Scientist: The target is a DUF6916 domain-containing protein from Undibacterium: MNLSAELFQDHLQTSFFIPVQPEEKLELTLNAIQIRPEDQSPYHQFSLFFLCSDELQLQQGSYLLQHSNLPDMQLFLVPVANSGQTYTYQASFTIEKSQLG

The starting binder is a nanobody, numbered sequentially rather than by an antibody scheme: DVQLVESGGGLVQPGGSLRLSCAASGRTFSIYAMGWFRQAPGKAREFVVAIDRDGSTNDAVSLEGRFTISRDNAKNTVYLQINSLRPEDTAVYYCASDPWTLYGALDFEGFYDYWGQGTLVTVSS

The predicted pose of the binder on its target:
């Protein structure tokens, strides 16, 4: 499967899950997608922003994300904001345009 | 480079209305998300309202629809209409711009790379 921003656009405001223990999962909501404007770059660049309202705060790192309508994927998440107990995590992508189908 | 210049702030009475303007220069206005944020004395900056490149708007629910954004691409200008002004609306109002294509929620200030210097709105008590 080729990763692109279009893959995620239909899944805005839906839940992704990170397994944190056997039988326990952390729930993240895909809140926003930010896409670098089209130019002559050979790269398609975009970021996903996830909200999580859990007391558990993720450290920066690679996590398995699960979604009912997407294959499991490993994403590198960076915490970029918090407001009360709501945390925002960013995953950024740089994809060669030649690998998009 | 992008420059954003707010105008239209001032002193108003409670219950009144005010229209703020944000003039943008140095870019193609129609491809950017534009937003308004405000900062009351001693408080964190908070989201007010935004408009995306396609004209869809998103506003802070706590403001009860009293704040309306619009854009005029011919003038490279975005407007904030503020109605039914209350003393708690006293704040410095900032215009902000996201130079990328943004989908989903528009209310995270970290999406916006360009900011104006702000215009003060004071609502007398």
């Amino acid at each position: 499967m080729n990763l692109s921003a279009e893959l995620f656009q239909d899944h805005l405001q839906t839940s992704f899950f990170i397994p944190v223990q056997p039988e326990e999962k952390l729930e993240l909501t895909l809140n926003a997608i930010q896409i670098r404007p089209e130019d002559q770059s050979p790269y398609h660049q975009f970021s996903l922003f996830f909200l999580c309202s859990d007391e558990l705060q993720l450290q920066q790192g690679s996590y398995l994300l699960q979604h009912s309508n997407l294959p499991d994927m490993q994403l590198f998440l960076v915490p970029v904001a918090n407001s009360g107990q709501t945390y925002t995590y960013q995953a950024s992508f740089t994809i060669e345009k030649s690998q998009l189908g | 480079d992008v420059q954003l210049v707010e105008s239209g702030g001032g002193l108003v009475q409670p219950g009144g209305s005010l229209r703020l303007s944000c003039a943008a220069s140095g870019r193609t206005f129609s491809i950017y998300a534009m937003g308004w944020f405000r900062q009351a004395p001693g408080k964190a900056r908070e989201f007010v309202v935004a408009i995306d490149r396609d004209g869809s708007t998103n506003d802070a629910v706590s403001l009860e629809g009293r704040f309306t954004i619009s854009r005029d691409n011919a003038k490279n200008t975005v407007y904030l209409q503020i109605n039914s002004l209350r003393p708690e609306d006293t704040a410095v109002y900032y215009c902000a711009s996201d130079p990328w294509t943004l989908y989903g929620a528009l209310d995270f200030e970290g999406f916006y790379d360009y900011w104006g210097q702000g215009t003060l709105v004071t609502v007398s008590s």

Where do they meet?

Colleague: The nanobody's CDR3 loop, which includes positions 98 to 111, lies along a target strand running from Asn31 to Ile35. Around that strand, the target offers Gln9 on a helix, Leu12, Arg36 and Pro37 in loops, and Gln13, Phe49, Val80 and Ala81 on strands. All structures and outcomes here are computed, not measured.

Scientist: The binder's Tyr103 rests against the target's Gln9 and Ile35, with a backbone hydrogen bond to Ile33. Its Phe108 meets the target's Phe49, Val80 and Ala81. Would Y103L/F108K help or hurt?

Colleague: Hurt badly, by prediction, with no reliable bound arrangement. Charged lysine probably suits that hydrophobic patch poorly, though the replacements aren't separated.

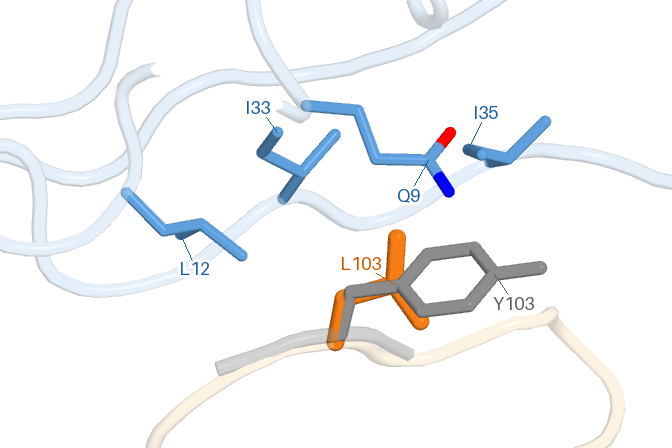
Y103L near the target's Gln9, Leu12, Ile33 and Ile35, with the old side chain gray, the new one orange and target residues blue. Here and below, any dashes link polar atoms that lie close in one sampled model; the description keeps to bonds found in a majority of the models.

Scientist: The binder's Asp98 hydrogen-bonds to the target's Gln34, Leu102 leans on that glutamine, and Thr101 pairs backbones with Ile35. True or false: D98Y/T101W/L102I strengthens binding.

Colleague: False; predicted binding is far weaker, and the pose is uncertain. The large new aromatics might crowd the target strand.

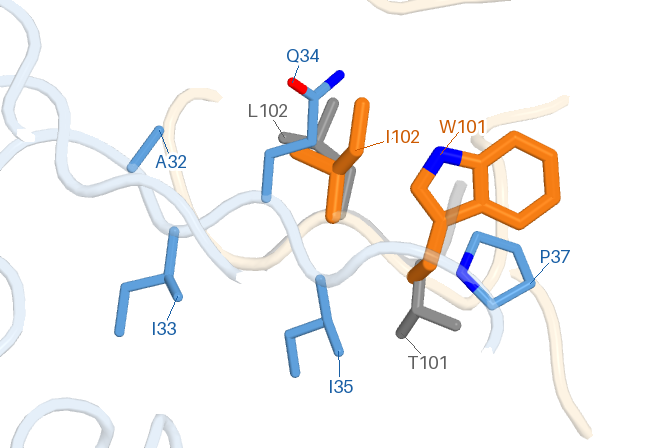
T101W and L102I beside the target's Ala32 through Ile35 and Pro37.

Scientist: D98N/T101L/Y103F also alters residues holding the target's Ile33 to Ile35. True or false: this mutant binds less tightly than the starting design.

Colleague: True, much less tightly in the prediction. No dependable complex emerges, so contacts can't explain why such modest replacements cost so much.

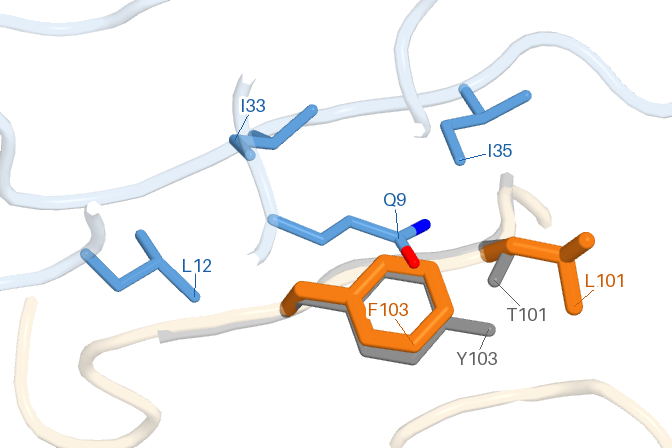
Y103F and T101L with the target's Gln9, Leu12, Ile33 and Ile35.

Scientist: The binder's Gly104 just grazes the target's Leu12, Asn31 and Ala32. Is G104S bad news?

Colleague: Yes, very bad news: this replacement alone leaves no trustworthy predicted pose. Glycine fits tight spaces and adopts backbone angles that other residues resist, and either property could matter here.

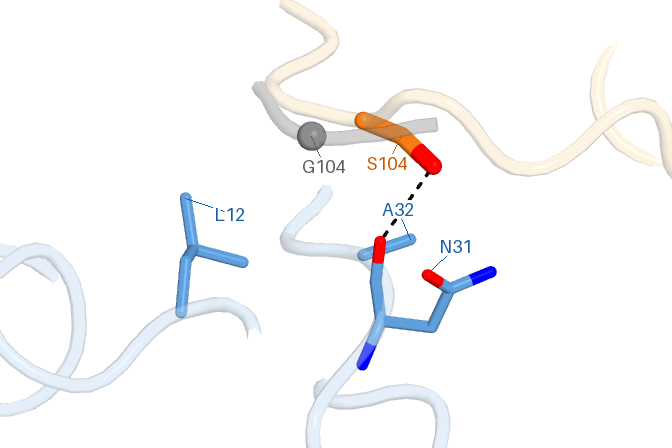
G104S near the target's Leu12, Asn31 and Ala32.

Scientist: The binder's Leu102 contacts the target's Gln34, and Ala105 bonds backbone to backbone with Asn31. Would L102I/A105S help or hurt?

Colleague: Help, the prediction says, and this mutant becomes the current lead. Ser105 keeps the backbone bond and adds a hydrogen bond to Asn31, while Ile102 only brushes Ala32 through Gln34. The added bond may contribute, as may isoleucine's liking for an extended backbone.

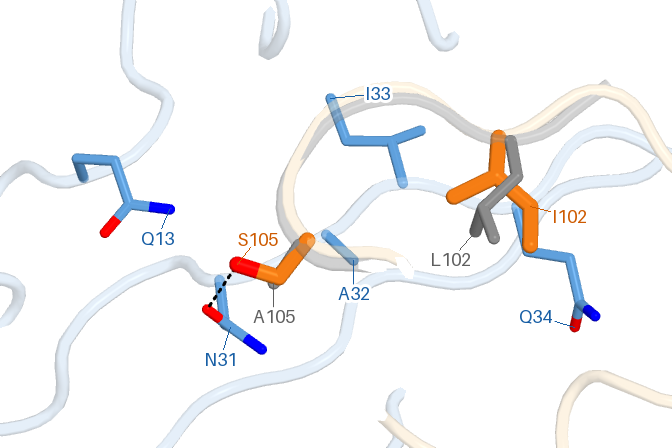
A105S and L102I with the target's Gln13 and Asn31 through Gln34.

Scientist: The binder's Trp100 covers the target's Gln34 through Pro37, Phe108 sits on the Phe49 patch, and Asn58 in CDR2 makes no lasting contact. True or false: N58E/W100Y/F108Y strengthens binding.

Colleague: True, predicted binding improves, and all three carry forward. Tyr100 covers the same stretch, Tyr108 keeps Phe49 and Ala81 but loses Val80, and Glu58 stays clear of the target. Those contacts don't explain the gain.

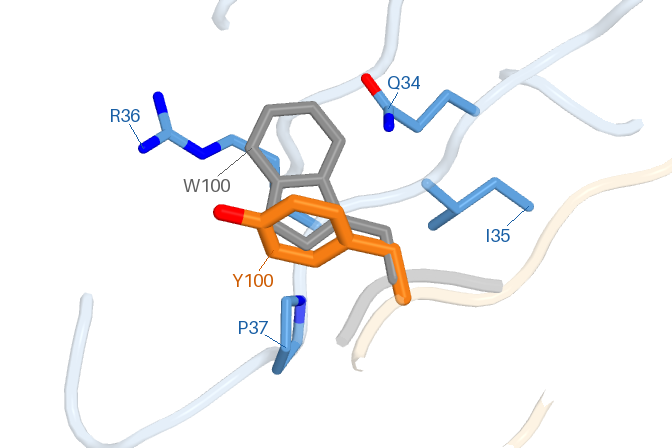
W100Y against the target's Gln34, Ile35, Arg36 and Pro37.

Scientist: Now the binder's Tyr100 and Ile102 both touch the target's Gln34, Gly104 skims Asn31, and Phe111 lies against Ala32 and Phe49. True or false: Y100F/I102P/G104D/F111Y binds less tightly than the current lead.

Colleague: True; computed binding drops sharply, without a credible pose. Losing the glycine could suffice, and proline may also distort the loop where it follows the target strand.

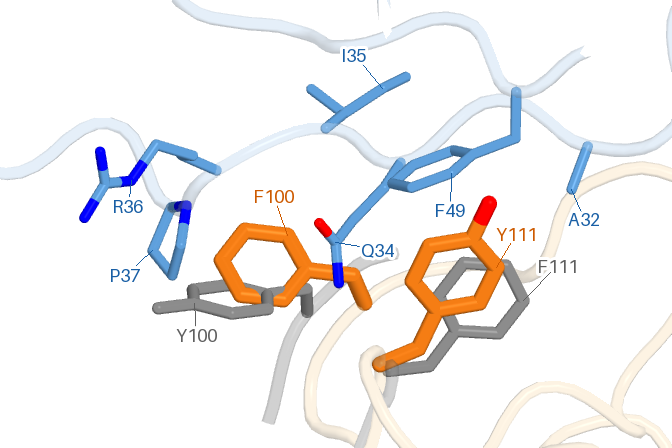
Y100F and F111Y, laid onto the earlier design's pose, with the target's Ala32, Gln34 through Pro37 and Phe49.

Scientist: Y103I/G104D/Y108F changes the binder's contacts with the target's Gln9 and Ile35, the glycine near Leu12, and the ring on Phe49. Is that bad news?

Colleague: Yes, the predicted loss is large and the placement unreliable. Phe108 works in earlier designs, so suspicion falls on the other replacements, especially the glycine's.

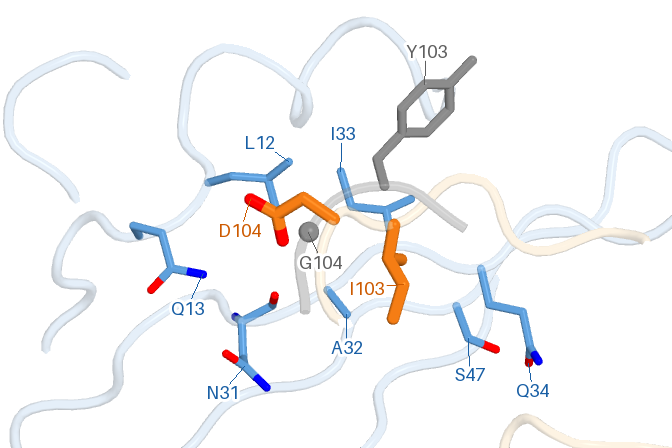
Y103I and G104D, laid onto the earlier design's pose, with the target's Leu12, Gln13, Asn31 through Gln34 and Ser47.

Scientist: The binder's Tyr100 spans the target's Gln34 through Pro37, and Tyr103 meets Gln9, Ile33 and Ile35. Would Y100W/Y103L help or hurt?

Colleague: Hurt, according to the prediction, so the current lead stands. Leu103 keeps the tyrosine's contacts, but Trp100 doesn't reach Pro37. That missing contact might account for some of the decline.

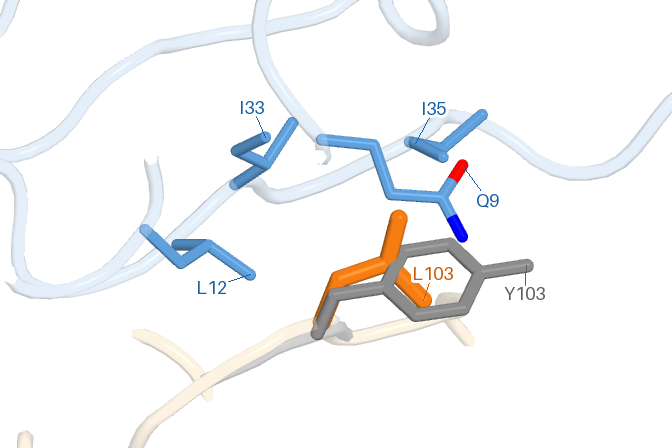
Y103L with the target's Gln9, Leu12, Ile33 and Ile35.

Scientist: The binder's Gly104 and Asp107 lightly touch the target's Asn31, while Tyr108 and Phe111 share Phe49. True or false: G104S/D107Y/Y108V/F111W strengthens binding.

Colleague: False; predicted binding is far weaker, with no settled pose. G104S is damaging alone, so this says little about its companions.

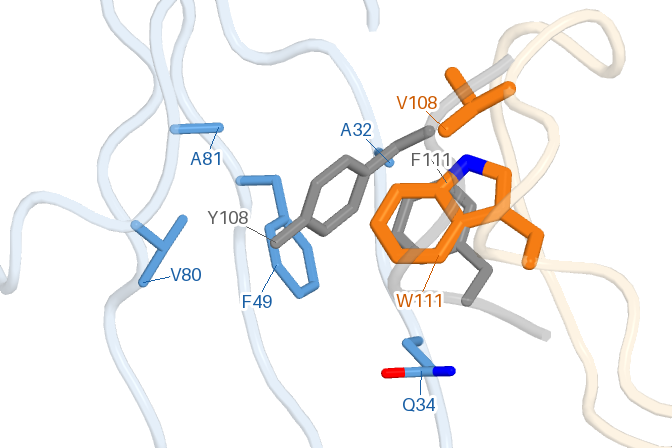
F111W and Y108V with the target's Ala32, Gln34, Phe49, Val80 and Ala81.

Scientist: The binder's Pro99 grazes the target's Pro37, and Gly104 and Phe111 both border Ala32. True or false: P99A/G104L/F111W binds less tightly than the current lead.

Colleague: True, far less tightly by prediction, and the complex is ill-defined. If serine is too much at 104, leucine probably is too.

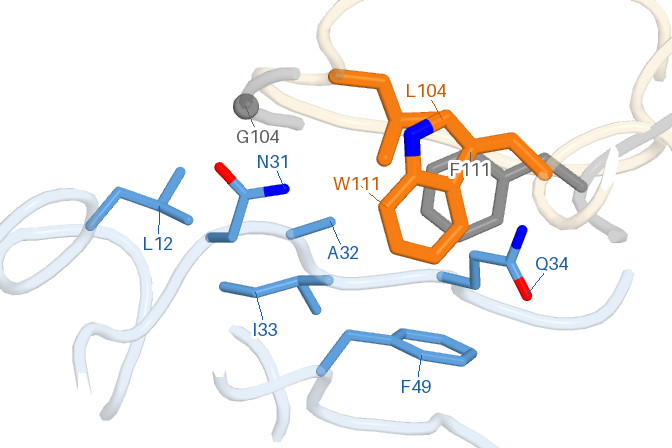
F111W and G104L with the target's Leu12, Asn31 through Gln34 and Phe49.

Scientist: The binder's Ser105 hydrogen-bonds to the target's Asn31, with Gly104 alongside and Phe111 against Ala32 and Phe49. Is G104A/S105N/F111L bad news?

Colleague: Yes, predicted binding falls steeply, with no convincing pose. Even a methyl group may be too much at 104, although the other replacements could share the blame.

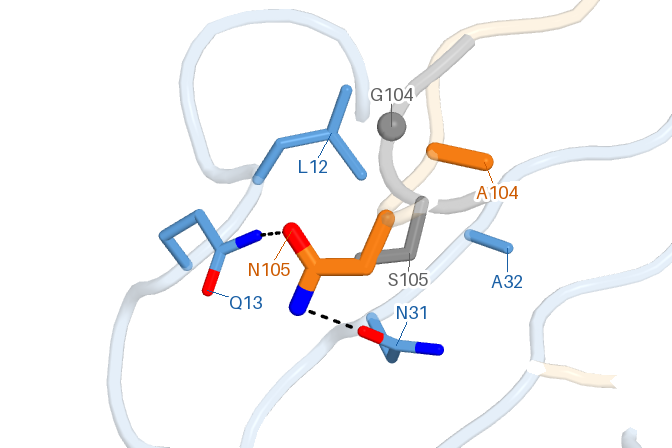
S105N and G104A with the target's Leu12, Gln13, Asn31 and Ala32.

Scientist: The binder's Tyr32, in CDR1, has no steady contact. Its Tyr100 covers the target's Gln34 through Pro37, Thr101 pairs with Ile35, and Tyr103 meets Gln9, Ile33 and Ile35. Would Y32T/Y100W/T101I/Y103L help or hurt?

Colleague: Help, in the prediction, making this the current lead. Ile101 keeps the backbone bond and adds contact with Pro37. Trp100 covers the whole stretch plus the target's Gln45, Leu103 preserves the old contacts, and the binder's Asp98 regains its bond to Gln34. Since Y100W/Y103L alone does worse, Y32T, T101I or both make the difference. The binder's Thr32 stays off the target, so isoleucine's hydrophobic contact is the more visible explanation.

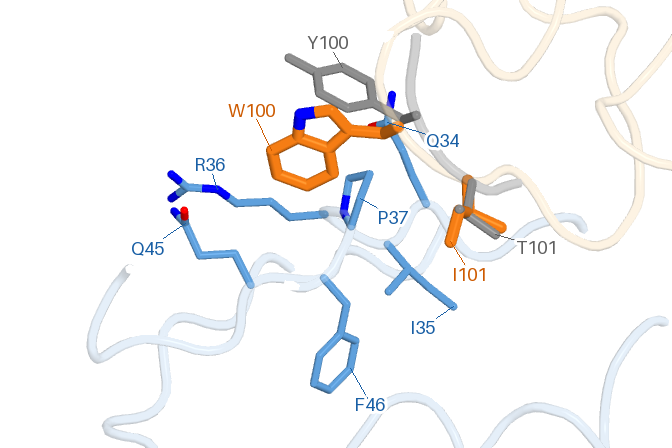
Y100W and T101I with the target's Gln34 through Pro37, Gln45 and Phe46.

Scientist: The binder's Asp98 bonds to the target's Gln34, and Ile101 holds Ile35 and Pro37. Tyr108 now touches Phe49, Val80 and Ala81, hydrogen-bonding to Val80's backbone. True or false: D98L/I101F/Y108M strengthens binding.

Colleague: False; computed binding is much weaker. Phe101 retains its contacts, but Leu98 lets go of Gln34, and Met108 trades Val80 and Ala81 for the target's Thr88. Elsewhere, Ile102 and Leu103 gain packing, while Trp100 loses Gln45 and Phe111 loses a backbone bond to Gln34. Removing the ring at 108 is a plausible cause, though it isn't isolated.

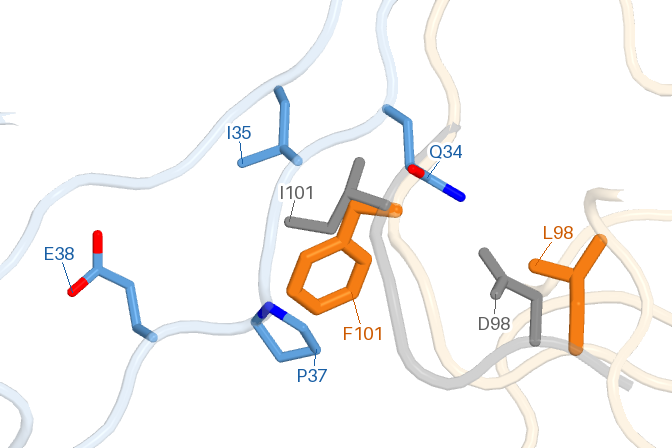
I101F and D98L with the target's Gln34, Ile35, Pro37 and Glu38.

Scientist: In the current lead, Ile102 brushes the target's Ile33, Gly104 skims Leu12, Asn31 and Ala32, and Phe111 engages Ala32, Gln34 and Phe49. True or false: I102T/G104I/F111L binds less tightly.

Colleague: True; the prediction is far poorer and gives no reliable pose. Once again, replacing the glycine may be enough.

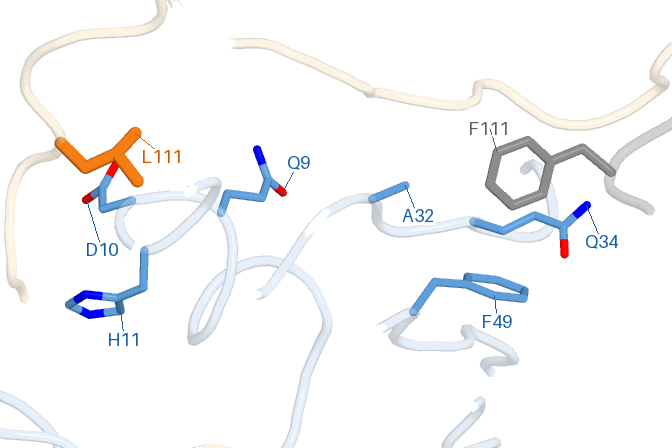
F111L, laid onto the earlier design's pose, with the target's Gln9 through His11, Ala32, Gln34 and Phe49.

Scientist: The binder's Asp98 still hydrogen-bonds to the target's Gln34. Is D98T bad news?

Colleague: No, it's good news for predicted binding, and it is kept. Thr98 makes no steady target contact. Ile102 and Phe111 now nestle against Gln34, and Ile101 against Ile35, while the Gln45 contact, Ile101's touch on Pro37 and Phe111's backbone bond disappear. Aspartate's bond is evidently dispensable, and a small uncharged residue may let the loop settle better. Losing the charge is no guarantee, since mutants carrying tyrosine, asparagine or leucine here fare badly, albeit with other replacements.

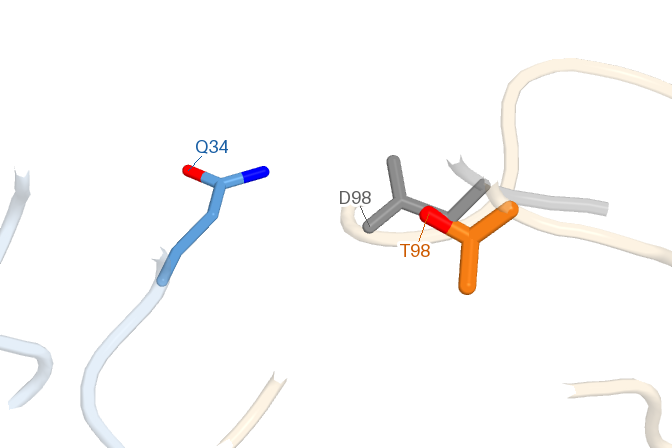
D98T beside the target's Gln34.

Scientist: Which design is best overall?

Colleague: That one, which carries Y32T/N58E/D98T/T101I/L102I/Y103L/A105S/F108Y and has a confidently modelled interface. It is predicted to bind far better than the starting design: DVQLVESGGGLVQPGGSLRLSCAASGRTFSITAMGWFRQAPGKAREFVVAIDRDGSTEDAVSLEGRFTISRDNAKNTVYLQINSLRPEDTAVYYCASTPWIILGSLDYEGFYDYWGQGTLVTVSS

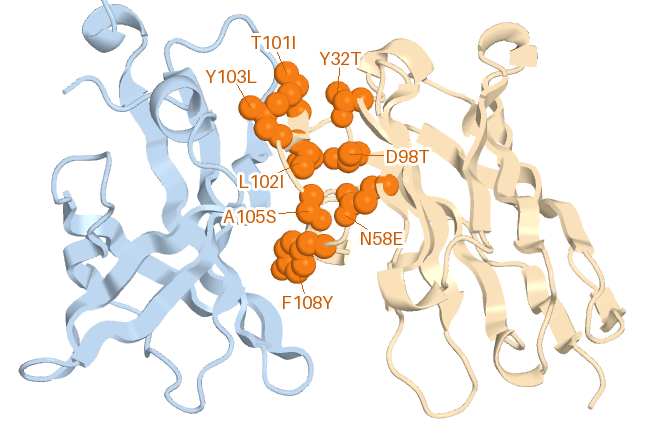
The whole final complex, with the target pale blue, the binder pale orange and side chains that differ from the start as orange spheres.

Scientist: What does this target want from a binder?

Colleague: The predictions favor a CDR3 that pairs with the target strand, with backbone bonds from binder positions 101, 103 and 105 to Ile35, Ile33 and Asn31. They favor isoleucine at 101 and 102, against Ile35 and Gln34, and leucine or tyrosine at 103, against Gln9 and Ile35. Serine suits 105, though its extra bond doesn't persist, and threonine is preferred over aspartate at 98.

Aromatics supply much of the remaining contact: tryptophan or tyrosine at 100 over the target's Gln34 to Arg36, tyrosine or phenylalanine at 108 on Phe49, Val80 and Ala81, and phenylalanine at 111 on Ala32, Gln34 and Phe49. Alternatives at 111 always come with a replacement at 104, so that preference remains open.

Above all, the predictions favor keeping the binder's Gly104, since every mutant lacking it loses a reliable pose. Less firmly, because the evidence comes from combined replacements, they argue against nonaromatic residues at 108, large rings at 101 and proline at 102.